# Mutating a minibinder against N-alpha-acetyltransferase 40

The binder covers a patch of dipteran N-alpha-acetyltransferase 40 made of loops, a short helical stretch and neighbouring strand residues. Acidic side chains lie beside hydrophobic ones on this surface.

Target sequence: MRNQDDLSQGAKQRFVETAARAKNPLESLSYQSYKAPSGEEFKLICRAKSDADSKLLKWAFKLAETNVGPYYKQLKMGWQPKIKAAELNKNWARYLVAQNEKKENVAYAMFRFDMDHGDCVLYCYEMQVAAEYRRKGLGKFIMSTLEDCARLWHLEKVMLTVLNNNEASISFFKQLGYVKDEISPDVLEQADYQIFSKSMLS

Starting binder sequence: SKFSIEVGGQRIEDPKEFAELLREHLGKQKSEKRLKKLKDFLMRQADKQASPESRAEVKEIIEEVYQEALAKLQ

Backbone model:
Amino acid sequence: MRNQDDLSQGAKQRFVETAARAKNPLESLSYQSYKAPSGEEFKLICRAKSDADSKLLKWAFKLAETNVGPYYKQLKMGWQPKIKAAELNKNWARYLVAQNEKKENVAYAMFRFDMDHGDCVLYCYEMQVAAEYRRKGLGKFIMSTLEDCARLWHLEKVMLTVLNNNEASISFFKQLGYVKDEISPDVLEQADYQIFSKSMLS
Amino acid sequence: SKFSIEVGGQRIEDPKEFAELLREHLGKQKSEKRLKKLKDFLMRQADKQASPESRAEVKEIIEEVYQEALAKLQ
């Protein structure tokens, strides 16, 4: 029997590697403006880790700590700031940052192109919106931009992790068409998280 | 009669009930990697939560059901 899976895996690996080598993988999308229903305008900027200064990285960590730190503290895994900071500082990290009209950072996603259990994916490690900028459609806009990016680079899925006690995030991603991914931990494992995904193959 | 294992928030004292629970959950796994991760978790639970008298039997059931589920994936 021919090894059809090896050929398919090679093509998937090439898609990931090609996306990962792009200087700005969102170039055609990175400068789009988003106008909220209120009329307020936001700009998206993409930064590779090598172009992310310490101010951006400190802000990204602090926003994550503020928004999801309390959820982690309620879970068995706990809040582990050094691990979160190390994750945000990986050389492969890519940042999609939303700025308001005063050029202040108000929301971001951190993501990676990767192979995940045989799938070529865009993995969203963090998506955070500052509290005073919620309910303006920014989260939806950021995720839509990541989904368009995944399609551009021929990736199969956008994937992410949601904490089981964060009902607002679970509802938000389900509303955007995300479903529990087949690789999510089984209920017997009593994990503190689920893995969600949305297929780009339509 | 000494069979006891706690898993998934349940204490199970019947080896047949344990095997059926495992068939349900290992049988749902859709990749070999997920299946192996769940098996490894169950083996650690056996070490921590099975009665000393039944630990070997608990592990044997885990391995048997894992092999059944692995065969179904292939």
């Amino acid at each position: 029997m021919r090894n059809q899976d090896d050929l398919s895996q090679g093509a998937k690996q090439r898609f990931v590697e090609t996306a990962a080598r792009a200087k700005n993988p969102l170039e055609s999308l990175s400068y789009q403006s988003y106008k909220a229903p209120s009329g307020e305008e936001f700009k998206l900027i993409c930064r590779a880790k090598s172009d992310a200064d310490s101010k951006l990285l400190k802000w990204a960590f602090k926003l994550a700590e503020t928004n999801v730190g309390p959820y982690y503290k309620q879970l068995k895994m706990g809040w582990q700031p050094k691990i979160k900071a190390a994750e945000l500082n990986k050389n492969w990290a890519r940042y999609l940052v939303a700025q308001n009209e005063k050029k202040e950072n108000v929301a971001y996603a951190m993501f990676r192109f990767d192979m995940d259990h045989g799938d070529c994916v865009l993995y969203c490690y963090e998506m955070q919106v500052a509290a005073e900028y919620r309910r303006k459609g920014l989260g939806k806009f950021i995720m839509s931009t990541l989904e368009d990016c995944a399609r551009l680079w021929h990736l199969e899925k956008v994937m992410l992790t949601v904490l089981n006690n964060n009902e607002a995030s679970i509802s938000f991603f389900k509303q955007l068409g995300y479903v529990k991914d087949e690789i999510s931990p089984d209920v017997l494992e009593q994990a503190d998280y689920q893995i969600f995904s949305k297929s780009m193959l339509s | 009669s000494k069979f006891s294992i706690e898993v998934g928030g349940q204490r199970i004292e019947d080896p047949k009930e344990f095997a059926e629970l495992l068939r349900e959950h290992l049988g749902k796994q859709k990749s070999e990697k997920r299946l192996k991760k769940l098996k490894d978790f169950l083996m650690r639970q056996a070490d921590k939560q099975a009665s000393p008298e039944s630990r070997a039997e608990v592990k044997e059931i885990i391995e048997e059901v894992y092999q059944e589920a692995l065969a179904k994936l292939q």

All structures and binding effects here are computed predictions, not experimental findings.

The binder has 74 residues, so every higher residue number below belongs to the target, whose site includes His117, Asp119, Lys157 and the stretch from Glu182 to Gln190. Each variant is made from, and compared with, the best design so far, called the reference.

## R34N/L38K

What happens when the binder's second helix takes asparagine at 34 and lysine at 38? Predicted binding is far weaker. In the reference, Arg34 lies against target Ile183 and Pro185, hydrogen-bonds to the Ser184 backbone and forms a salt bridge with Glu189, while Leu38 contacts Asp186 and Glu189. The variant cannot be placed reliably, so its contacts are unknown, and neither mutation is kept.

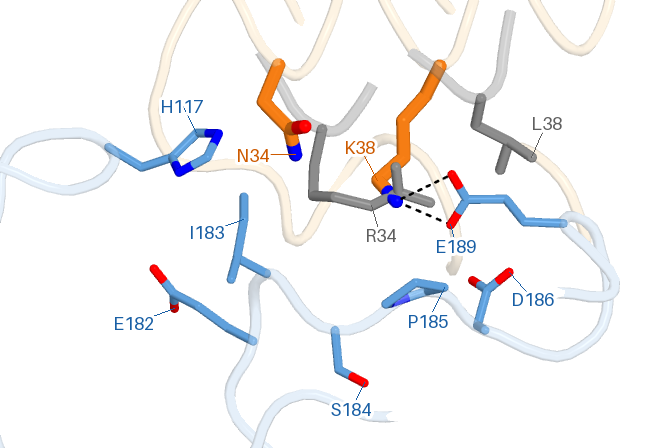
R34N/L38K near target Ile183, Pro185, Asp186 and Glu189, with old side chains gray, new ones orange and target residues blue. Dashes in these pictures mark polar contacts in a single prediction; the text counts only contacts that most of the models share.

## L21V/L38F

Does a smaller side chain at 21 with an aromatic one at 38 matter? The modelled interface is about as good as before. Val21, like leucine, only grazes target Leu188. Phe38 retains the contacts with Asp186 and Glu189 and adds Leu188, without net benefit to the pair. The reference stays.

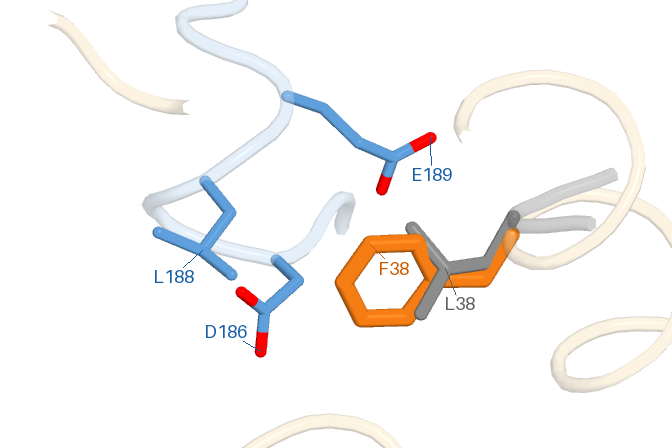
L38F beside target Asp186, Leu188 and Glu189.

## L38Y/F41Y

How do tyrosines at 38 and 41 fare? The modelled interface deteriorates. Tyr38 hydrogen-bonds to target Asp186 and trades Glu189 for Leu188, while Tyr41 keeps Glu189 but loses phenylalanine's contact with Leu188. Binder Lys33 leaves His117 for salt bridges with Asp119 and Glu182, and Ser31 bonds to Glu182. New polar contacts evidently do not guarantee a gain, and the pair is dropped.

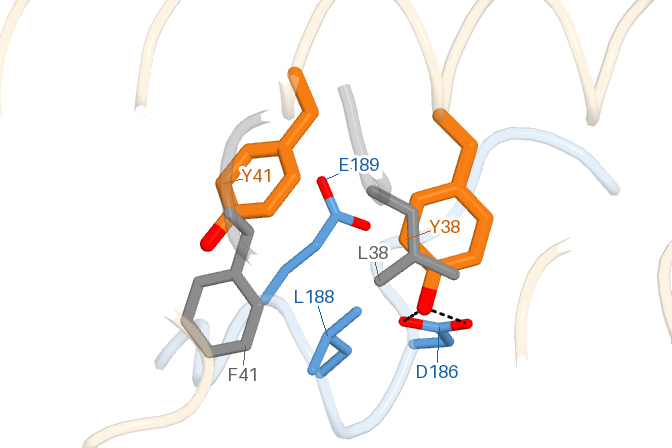
L38Y/F41Y with target Asp186, Leu188 and Glu189.

## L21Y/L38F

What if Phe38 is paired with tyrosine at 21? Predicted binding is weaker, and the reference stands. No dependable arrangement of the complex emerges. Since Phe38 is tolerated alongside Val21, the bulkier Tyr21 near target Leu188 is the likelier cause, though it is not tested alone.

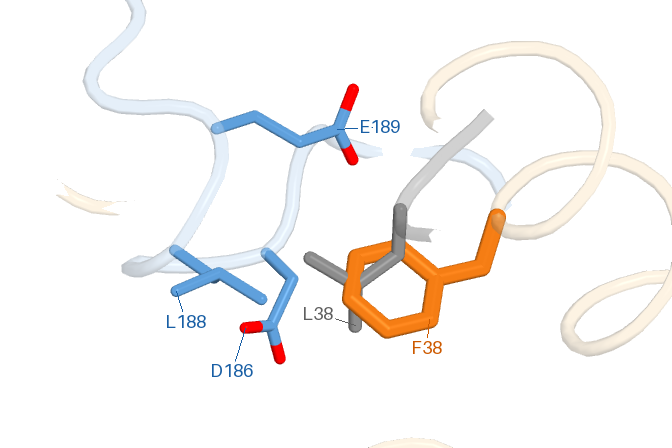
The L38F mutation of this pair, near target Asp186, Leu188 and Glu189.

## G8F/R34T

What follows from phenylalanine at loop position 8 and threonine at 34? The result is weaker predicted binding. Phe8 reaches target Val187 and Leu188, where glycine makes little contact. Thr34 touches Glu182 and Ile183 but lacks arginine's bonds to Ser184 and Glu189. Binder Lys33 gains polar contacts, and His25 stops resting against Asp186. The two mutations' effects cannot be separated, and both are discarded.

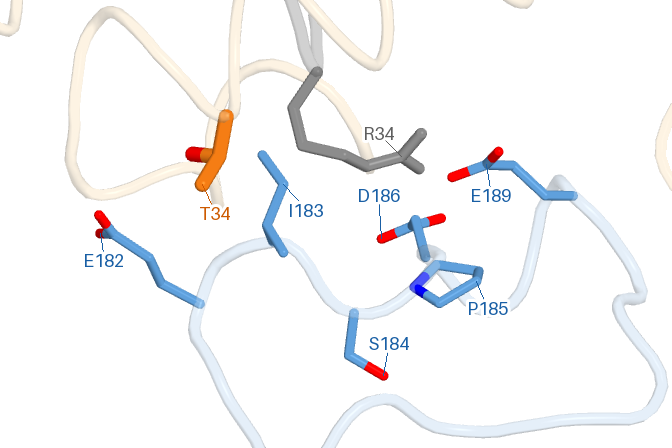
R34T beside target Glu182, Ile183, Ser184 and Glu189.

## R55Q

Does replacing Arg55 with glutamine in the third helix have an effect? Predicted binding is essentially unchanged, as is the reference. Neither side chain makes lasting contact with the target.

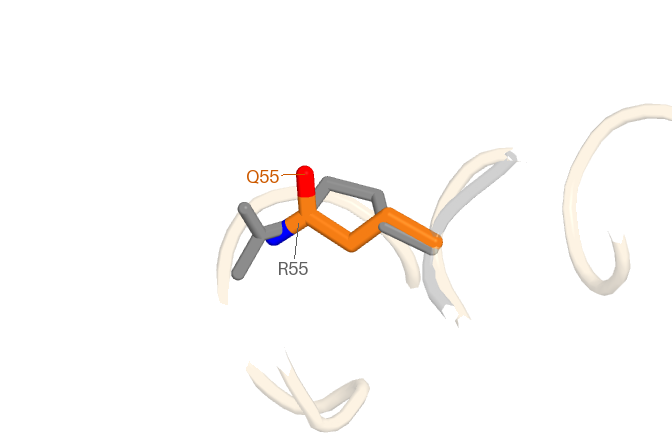
R55Q, with the old binder laid onto the new pose and no target residue close enough to draw.

## K33L/F41Y

What about leucine at 33 with tyrosine at 41? The modelled interface improves, and this variant becomes the reference. Leu33 keeps lysine's contact with target His117 and adds hydrophobic Ile183. Tyr41 still lies against Leu188 and Glu189 and now hydrogen-bonds to the Leu188 backbone, which phenylalanine's side chain cannot do. Either mutation could account for the gain.

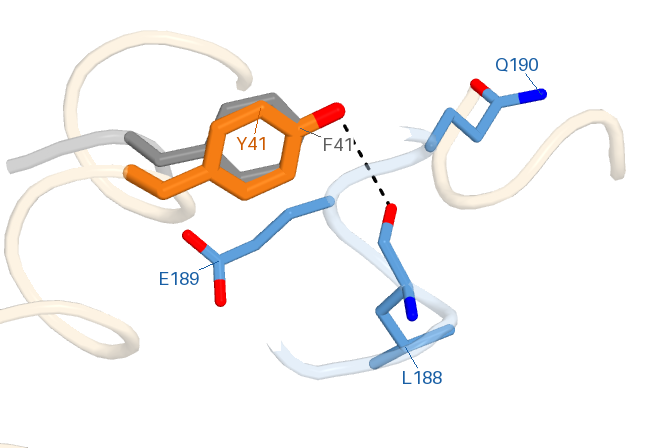
F41Y with target Leu188, Glu189 and Gln190.

## Q29K/R34A

How does the binder respond to lysine at 29 and alanine at 34? Predicted binding is stronger, so both mutations carry forward. In the loop, Lys29 replaces glutamine's hydrogen bond to target Asp186 with a salt bridge and close packing. Ala34 gives up arginine's contacts and touches only Glu182. Binder Lys37 now meets Ile183 and the Gly8 backbone bonds to that of Leu188, while Leu38 loses Glu189. Arg34 is thus dispensable here, perhaps because the new charge pair and shifted contacts compensate.

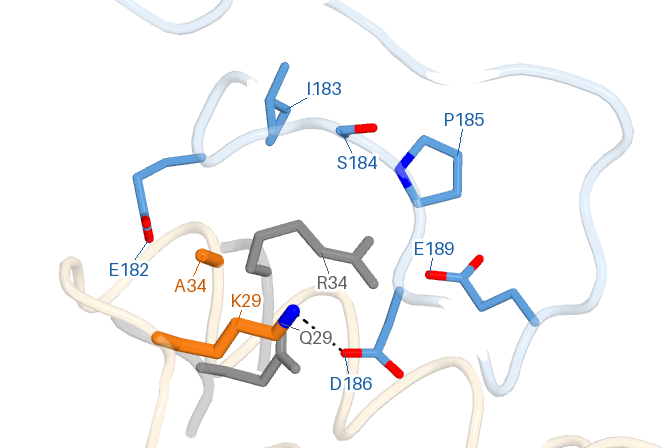
Q29K/R34A near target Glu182, Ile183, Asp186 and Glu189.

## L33K

What does returning position 33 to lysine do? It strengthens predicted binding and gives a new reference. Lys33 preserves leucine's contacts with target His117 and Ile183, hydrogen-bonds to the His117 backbone and forms salt bridges with Asp119 and Glu182. Its long chain supplies packing while its charged tip meets the acids, apparently outweighing repulsion from nearby target Lys157.

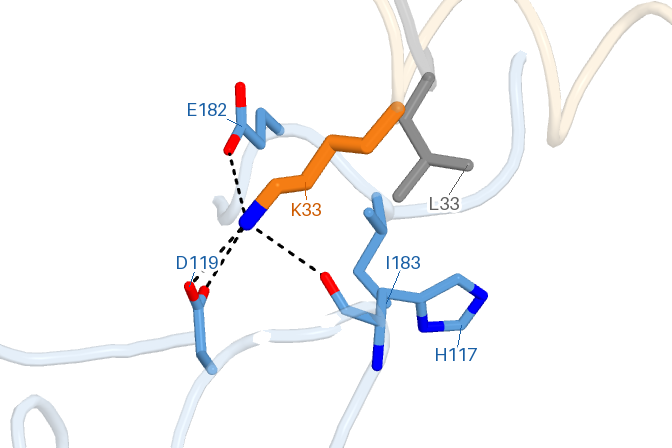
L33K among target His117, Asp119, Glu182 and Ile183.

## L21Y/K33N

Where do tyrosine at 21 and asparagine at 33 lead? The modelled interface deteriorates, and the reference holds. Tyr21 contacts target Leu188, as Leu21 now does. The short, neutral Asn33 keeps His117 but loses Ile183 and the salt bridges to Asp119 and Glu182. That loss is a plausible cause, but Tyr21 may contribute, and binder Val7 and Ser31 also lose contacts.

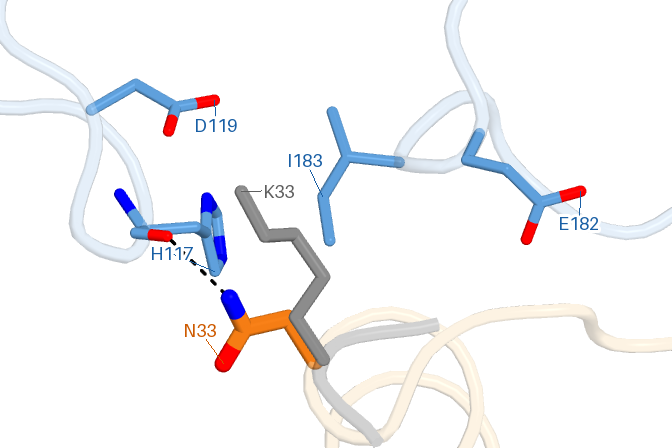
K33N among target His117, Asp119, Glu182 and Ile183.

## Y41K

How does lysine compare with tyrosine at 41? Predicted binding is weaker, so tyrosine stays. Both lie against target Glu189, and lysine forms no salt bridge despite its opposite charge. The contacts do not explain the difference, though a broad ring may fit here better than a flexible chain.

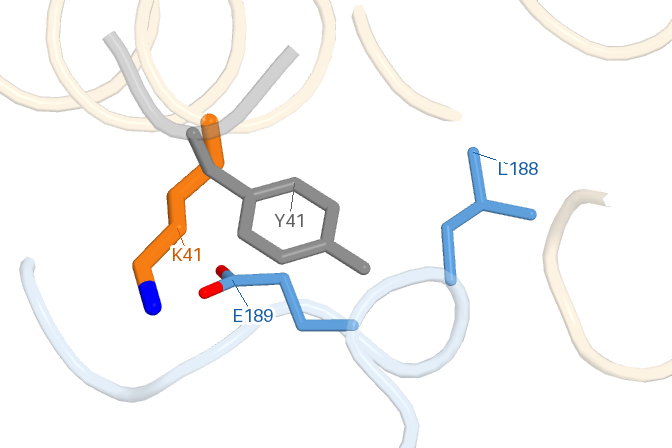
Y41K beside target Leu188 and Glu189.

## H25R/L42M

What comes of arginine at 25 and methionine at 42? Predicted binding stays about level. Arg25 exchanges histidine's hydrogen bond to target Asp186 for a salt bridge, retains Leu188 and adds Val187. Met42, like leucine, only brushes Leu188. Either way of engaging Asp186 seems workable, and the reference is retained.

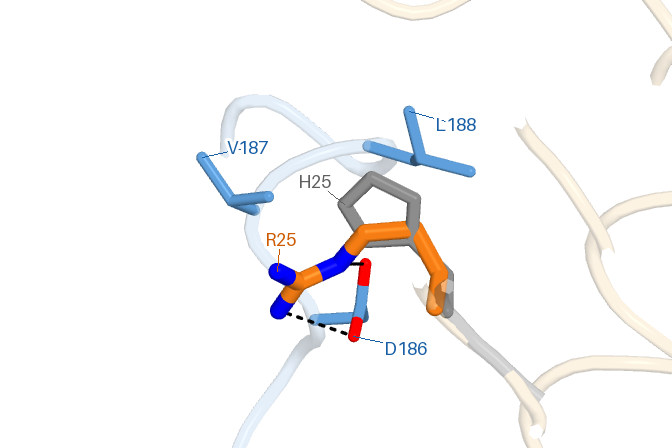
H25R with target Asp186, Val187 and Leu188.

## L38E

What is the effect of glutamate at 38? The modelled interface deteriorates, and the mutation is dropped. Leu38 rests against target Asp186 without carrying a charge, whereas Glu38 brings a negative one close to both Asp186 and Glu189. Repulsion is the likely cost. Binder Lys33 also loses its hydrogen bond to His117.

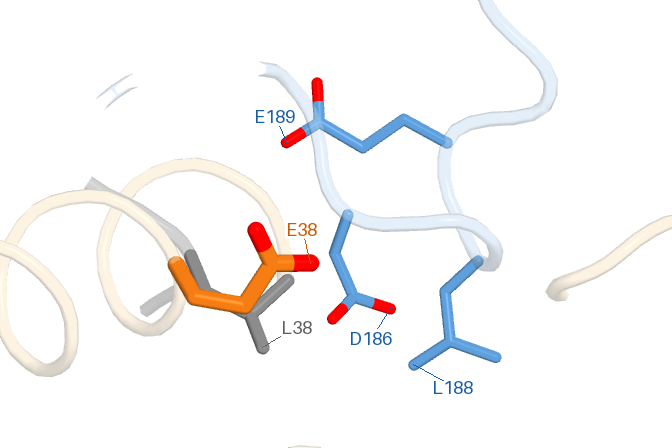
L38E near target Asp186, Leu188 and Glu189.

## G9N/L21V

Do asparagine at 9 and valine at 21 shift the balance? There is no appreciable change in predicted binding. Asn9 leans against target Gln190 in place of glycine's backbone hydrogen bond, and Val21 maintains the hydrophobic contact with Leu188. Neither is carried forward.

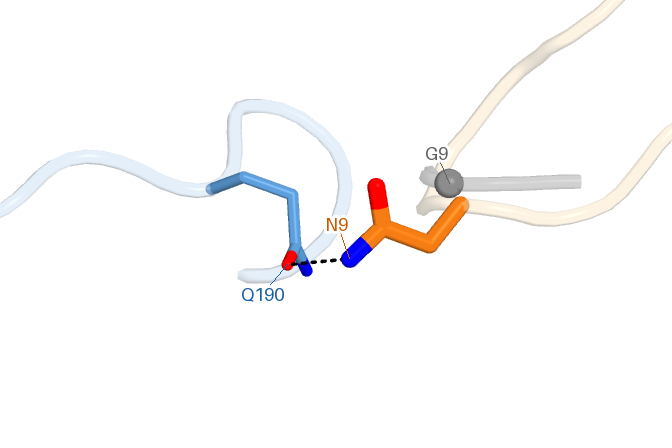
G9N beside target Gln190.

## G8E

How does glutamate fare at loop position 8? Predicted binding weakens, so glycine remains. Glu8 contacts target Leu188 and Gln190 more fully than glycine does, but binder Gly9 loses its backbone hydrogen bond to Gln190. The loop may depend on glycine's flexibility at 8, and added negative charge may suit this acidic site poorly.

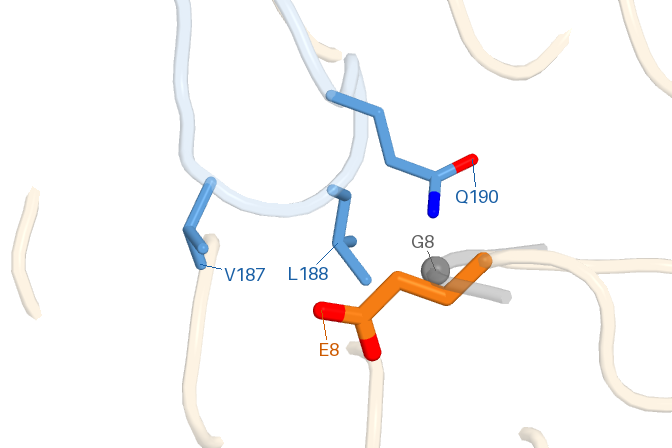
G8E with target Val187, Leu188 and Gln190.

## L42Y

What happens with tyrosine at 42? The modelled interface deteriorates sharply, and Leu42 is kept. Tyr42 presses against target Leu188, which leucine scarcely reaches. Binder Tyr41 gains a hydrogen bond to the Leu188 backbone, while Val7 loses its contact with that residue. These changes hardly explain so large a drop; the big ring may disturb the binder's own packing.

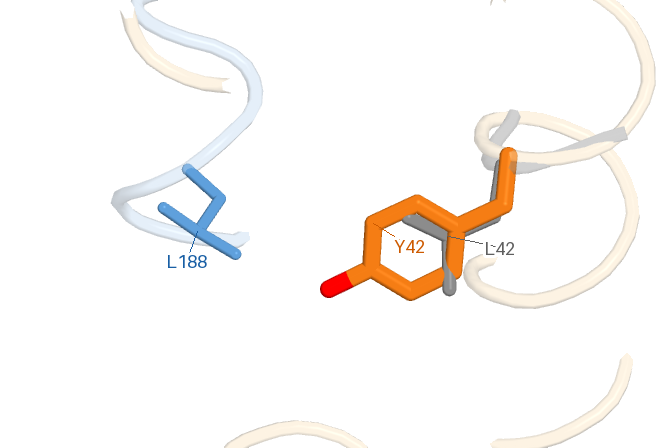
L42Y beside target Leu188.

## A56P

Does proline at 56 in the third helix make a difference? Predicted binding is much the same, and the reference stays. Neither alanine nor proline holds a persistent target contact. Proline can disrupt helices, but no penalty is apparent here.

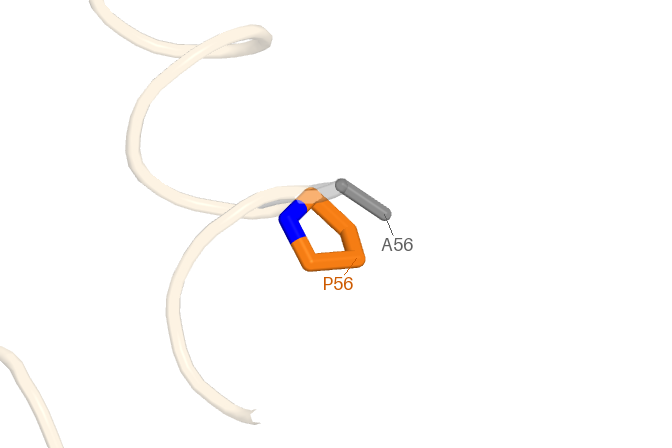
A56P, with no target residue near enough to draw.

## The Q29K/R34A/F41Y design

The best design overall carries Q29K/R34A/F41Y, with position 33 back at its original lysine. Its predicted binding is far stronger than that of the start, and its interface is modelled with confidence.

Final binder sequence: SKFSIEVGGQRIEDPKEFAELLREHLGKKKSEKALKKLKDYLMRQADKQASPESRAEVKEIIEEVYQEALAKLQ

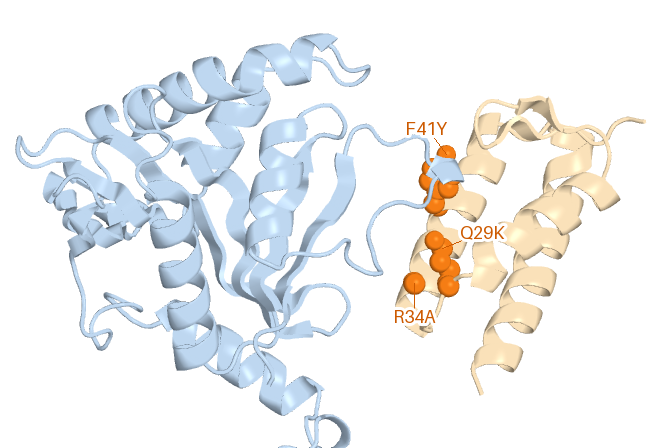
The whole final complex, with the target pale blue, the binder pale orange and the Q29K/R34A/F41Y side chains as orange spheres.

## What this target wants from a binder

The predictions favor long, positive side chains placed to reach the target's acids. Binder Lys33, pairing with Asp119 and Glu182, has the most direct support. Lys29 pairs with Asp186 and Lys37 with Glu189, while position 25 offers Asp186 a hydrogen-bond donor. Alanine suffices at 34 alongside Lys29, although the other pairs that replace Arg34 weaken predicted binding.

Around target Leu188, the models favor modest hydrophobic residues such as binder Val7 and Leu21, with glycine at 8 and the Gly9 backbone bonding to Gln190. Position 38 suits a nonpolar side chain against Asp186, and position 41 an aromatic ring against Glu189.

The predictions argue against glutamate at 8 or 38, lysine at 41 and especially tyrosine at 42. Tyrosine at 21 is also suspect, though it appears only in paired mutations.